The target was an NYN domain-containing protein from the Fusarium sambucinum species complex.

Target sequence: MSVKNIYIDDSNLAIGGKTLHNRQATMPCAFWNYKISVLYANIMEQFHANEYETGHLHFYGADLDRNPQLGFLRANGLAYGYDCPRNGRGREKEADVVLAIDMIGHATMWSDIGMPCDIALVSGDGDFFPAVARALFFGSNVHVWSWRGSISQKFVRLETSLNDYPLHGVGQFSIHYLDPHLQQLTS

Starting minibinder: SKRKEKLMKQMEVLLPLFLMKYFGVEDPDSPDNEELEKKILETMSEAIDEVEEELEEEGEPDVDDAEFNRLVQDKFREKMEKIAAEN

All structures and binding outcomes described here were computed, and none was measured.

The first mutant combined D29H and R77F. In the starting binder, loop residue D29 lay against target P130 and formed a salt bridge with target R134, while R77 in helix 3 had no consistent contact with the target. The pair was predicted to improve binding and became the baseline. H29 kept the P130 contact without the salt bridge, and F77 found no steady partner. Elsewhere, binder K6 gained a salt bridge to target D164. The contacts did not reveal which change was responsible.

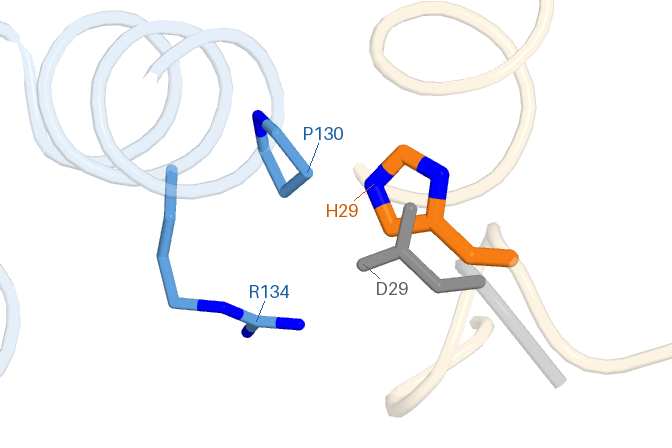
D29H beside target P130 and R134, with the old side chain in gray, the new one in orange and target residues in blue. These views use one predicted model apiece and draw its polar contacts as dashes; the discussion ignores those that don't recur across predictions.

L14H changed a helix 1 leucine that rested on target S161, L162 and Y165. The mutant scored below the baseline and was dropped. The histidine kept those neighbors, reached target L167 and hydrogen-bonded to the backbone of Y165, and the binder shifted. The new bond probably did not repay the cost of burying a polar ring in a largely hydrophobic patch.

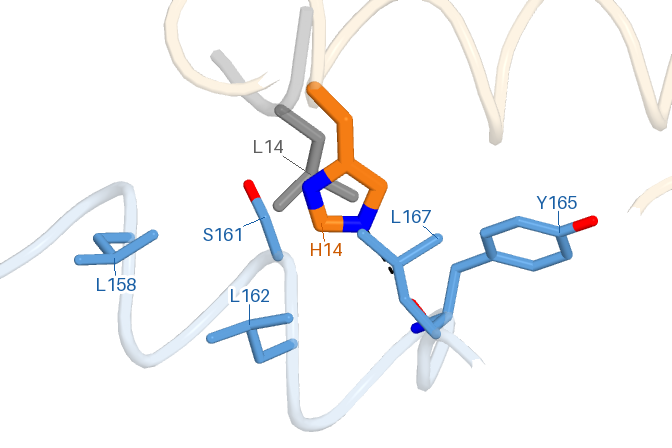
L14H among target L158, S161, L162, Y165 and L167.

One helical turn along, L17F replaced a leucine nestled among target A133, L136, F137, L162 and V170. It was predicted to weaken binding, so L17 stayed. The phenylalanine traded target L162 for L158 and L167, while binder M20 lost touch with target A133 and R134. The ring suited the nonpolar surroundings chemically, but its bulk may have disturbed the packing next to it.

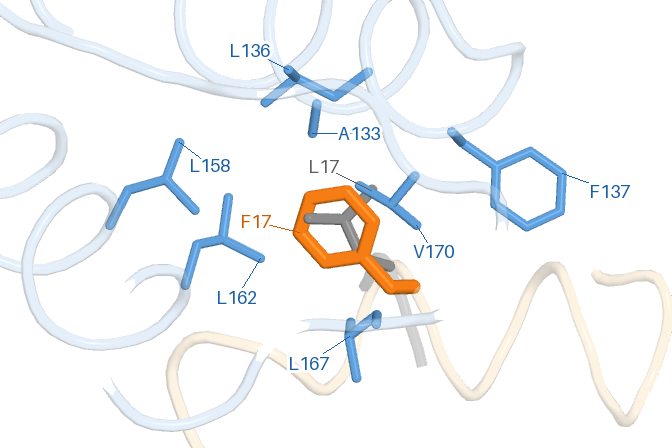
L17F with target A133, L136, F137, L158, L162, L167 and V170.

The next mutant paired H29D with N69S. Binder H29 had touched target P130, and N69 in helix 3 had leaned on target Y165 while hydrogen-bonding to the backbone of target D164. This mutant scored far below the baseline and was discarded. It could not be placed reliably on the target. Since the starting design had accommodated D29, suspicion fell on the shorter serine, which might not reach the target backbone, but the two effects were not separated.

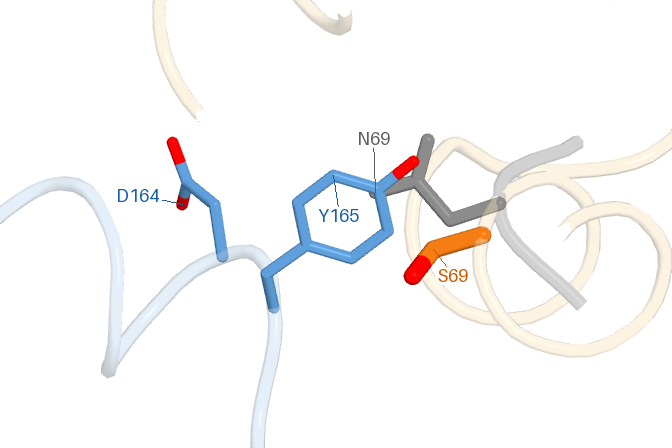
N69S near target D164 and Y165.

K21V altered a helix 1 lysine that lay along target F137, G169 and V170. The change was predicted to impair binding severely and was not kept. No dependable model of the complex emerged. Lysine's long hydrocarbon stem can cover a nonpolar surface while its charge stays in water, and valine may have been too short to do the same.

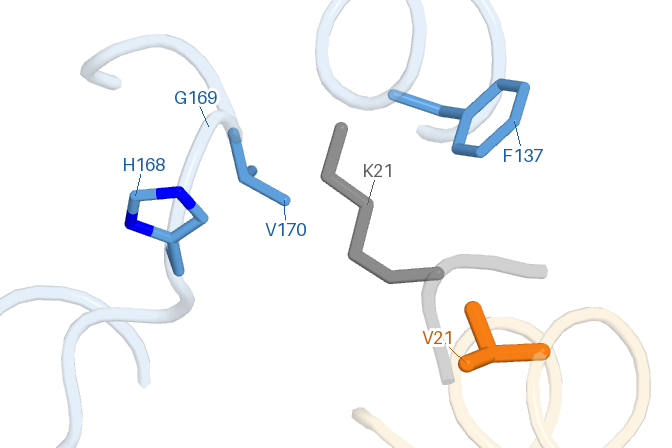
K21V overlaid on the earlier pose, with target F137, H168, G169 and V170.

R70K exchanged a helix 3 arginine that had no persistent partner on the target. Predicted binding was essentially unchanged, and the baseline retained R70. The lysine made no steady contact either, consistent with a swap that preserved the charge at a position contributing little to the interface.

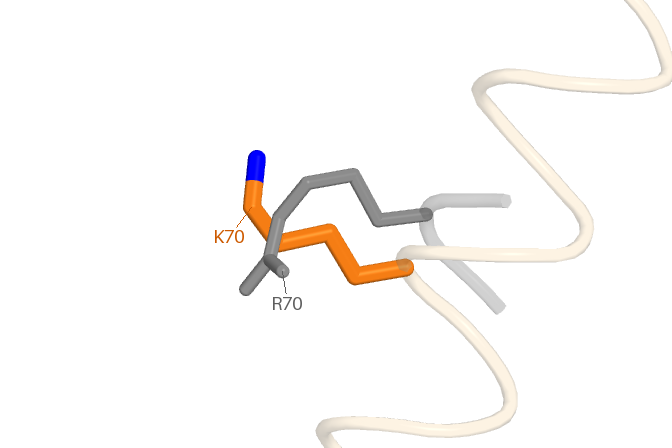
R70K, with no target residue near enough to draw.

L17D and E26R were tried together. Binder L17 had occupied the hydrophobic patch of target A133, L136, F137, L162 and V170, and the backbone of loop residue E26 had hydrogen-bonded to target R134. The mutant was predicted to bind more weakly and was set aside. In a shifted pose, D17 formed a salt bridge with R134 and still touched A133 and F137, but gave up the rest of the patch, while R26 had no lasting target contact. Lost hydrophobic packing plausibly outweighed the new salt bridge, though E26R may also have contributed.

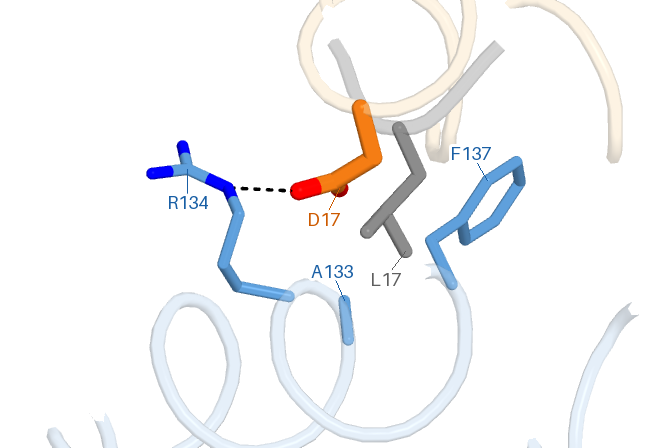
L17D with target A133, R134 and F137, the old binder overlaid on the new pose.

M20G removed a helix 1 side chain that covered target A133, R134 and F137. It was predicted to destabilize the complex greatly, and the baseline stood. The binder's position on the target became uncertain. Glycine offers no side chain for packing and tends to loosen helices, and either effect could have accounted for the loss.

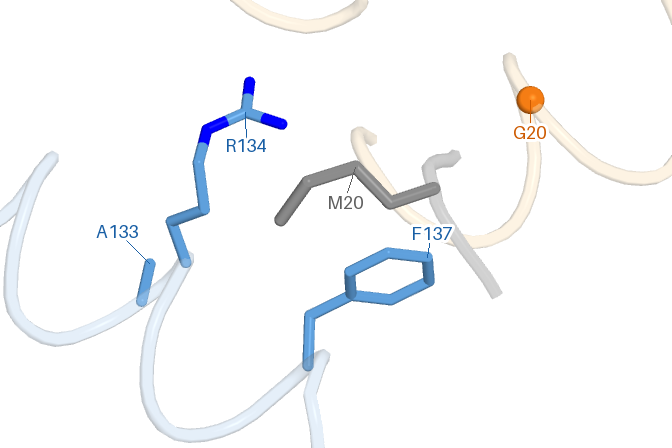
M20G overlaid on the earlier pose, with target A133, R134 and F137.

Another mutant combined L36K with N69S. Binder L36 in helix 2 had no regular target contact, whereas N69 engaged target Y165 and the backbone of D164. The pair was predicted to weaken binding sharply, and neither change was carried forward. No convincing bound arrangement was found. A second large loss involving N69S added to the suspicion that the asparagine mattered, although N69S was never tested alone and a charge at position 36 might have upset the binder's own fold.

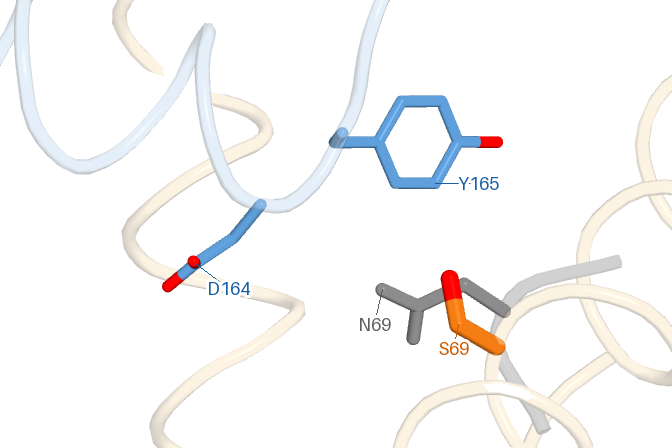
N69S overlaid on the earlier pose, beside target D164 and Y165.

Q73Y changed a helix 3 glutamine that both touched target Y165 and hydrogen-bonded to it. The mutant scored far below the baseline and was rejected. The tyrosine still lay against Y165, but the hydrogen bond was gone. Binder F77 gained contact with Y165, while binder L7 and M11 lost theirs. The larger ring seemed to cost both a polar link and part of helix 1's hold on the target tyrosine.

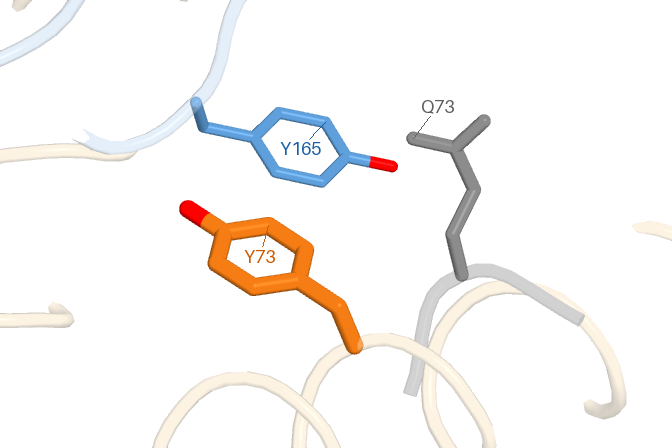
Q73Y next to target Y165.

M20V returned to the binder methionine that covered target A133, R134 and F137. This mutant was predicted to bind more tightly and became the baseline. The binder shifted, with V20 resting on target P130, A133 and R134, and binder P16 meeting target F129. Binder Q10 moved its hydrogen bond from the side chain of target D164 to its backbone, and binder K6 lost its salt bridge to that residue. Taken with M20G, the result suggested that position 20 needed some nonpolar bulk, and that a compact side chain let the helix settle better.

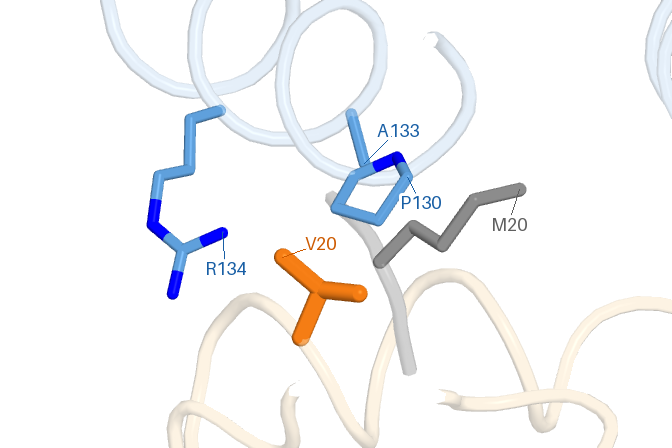
M20V with target P130, A133 and R134, the old binder overlaid on the new pose.

A84Q replaced an alanine near the end of helix 3 that had no sustained contact with the target. It was predicted to impair binding greatly, so A84 remained. The mutant had no trustworthy placement on the target. The contacts did not explain this, although an effect on the binder's own folding was possible.

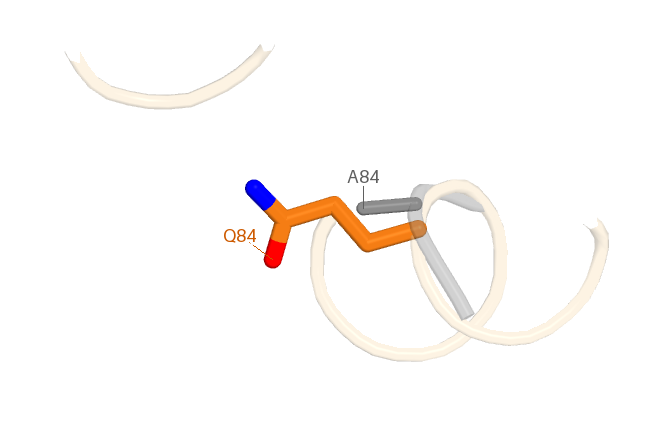
A84Q overlaid on the earlier pose, with no target residue close enough to show.

L7V shortened a helix 1 side chain that sat against target Y165. The change was predicted to strengthen binding and joined the baseline. V7 still touched Y165, and binder Q10 now pressed against target D164 and regained a hydrogen bond to its side chain. The smaller residue may have left room for Q10, one turn away, to fit more closely.

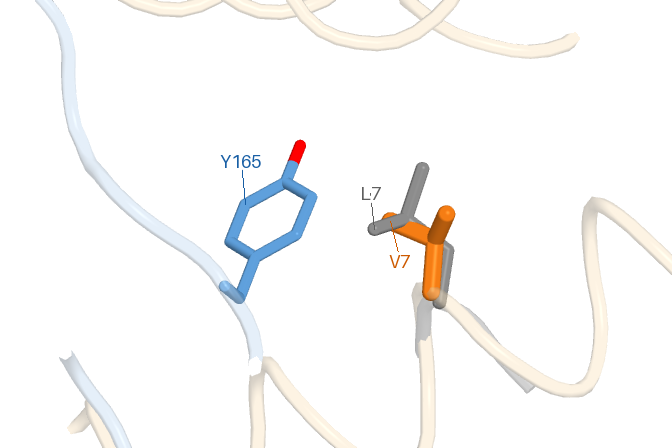
L7V beside target Y165.

Q73W revisited the binder glutamine, which by then lay on target Y165 and L167 and hydrogen-bonded to the backbone of target P166 and H168. Tryptophan was predicted to destabilize the complex severely and was not adopted. No reliable bound structure was obtained. As with tyrosine, a bulky aromatic ring probably could not reproduce the hydrogen bonding of a slim, flexible amide.

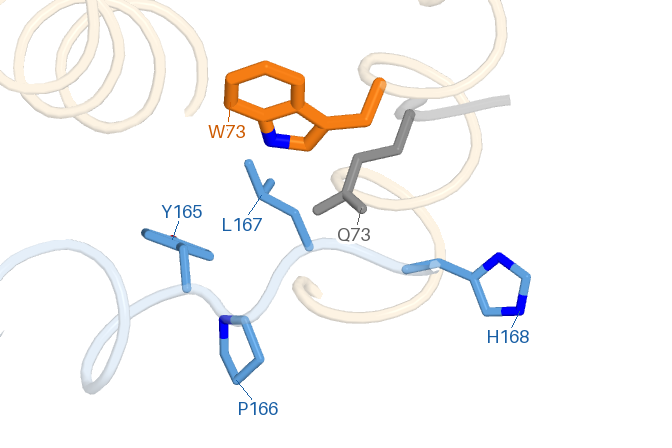
Q73W with target Y165, P166, L167 and H168.

Q10E changed a helix 1 glutamine that touched target D164 and Y165 and hydrogen-bonded to both the side chain and backbone of D164. The mutant scored below the baseline, and Q10 was retained. E10 kept the Y165 contact but lost the hydrogen bonds and put its negative charge close to D164. Repulsion, together with the loss of the amide's hydrogen-bond donor, was the likely cause.

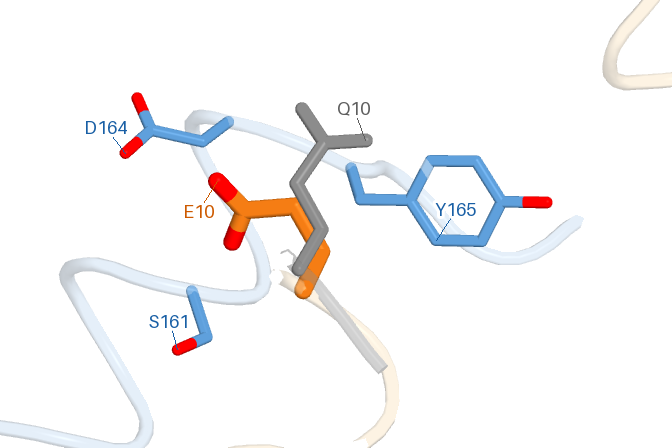
Q10E near target S161, D164 and Y165.

The best design overall carried L7V, M20V, D29H and R77F. It was predicted to bind far more tightly than the starting binder, and its interface was modelled with confidence.

Final sequence: SKRKEKVMKQMEVLLPLFLVKYFGVEDPHSPDNEELEKKILETMSEAIDEVEEELEEEGEPDVDDAEFNRLVQDKFFEKMEKIAAEN

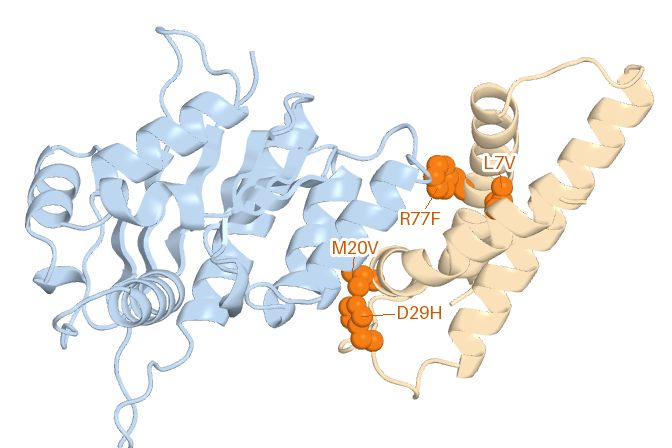
The whole final complex, with the target in pale blue, the binder in pale orange and the side chains that differ from the start as orange spheres.

The predictions favored a binder whose helix 1 laid moderately sized nonpolar side chains across the target's hydrophobic surface. Binder V7 and L14 met target Y165, binder L17 and F18 met target F137, and binder V20 fitted against target P130, A133 and R134. The long K21 side chain, also on target F137, was preferred to valine. Binder H29 ended up against target F129 and K154, and binder F77 against target L167, though those changes were shown to help only as a pair.

Around the target stretch from D164 to H168, the predictions favored neutral amides on the binder: Q10 for hydrogen bonds to D164, Q73 for the loop backbone and, less certainly, N69 beside Y165. They disfavored aromatic bulk at binder positions 17 and 73, histidine at 14, glycine at 20, negative charge at 10 and probably at 17, and glutamine at 84, even though that position lay outside the interface.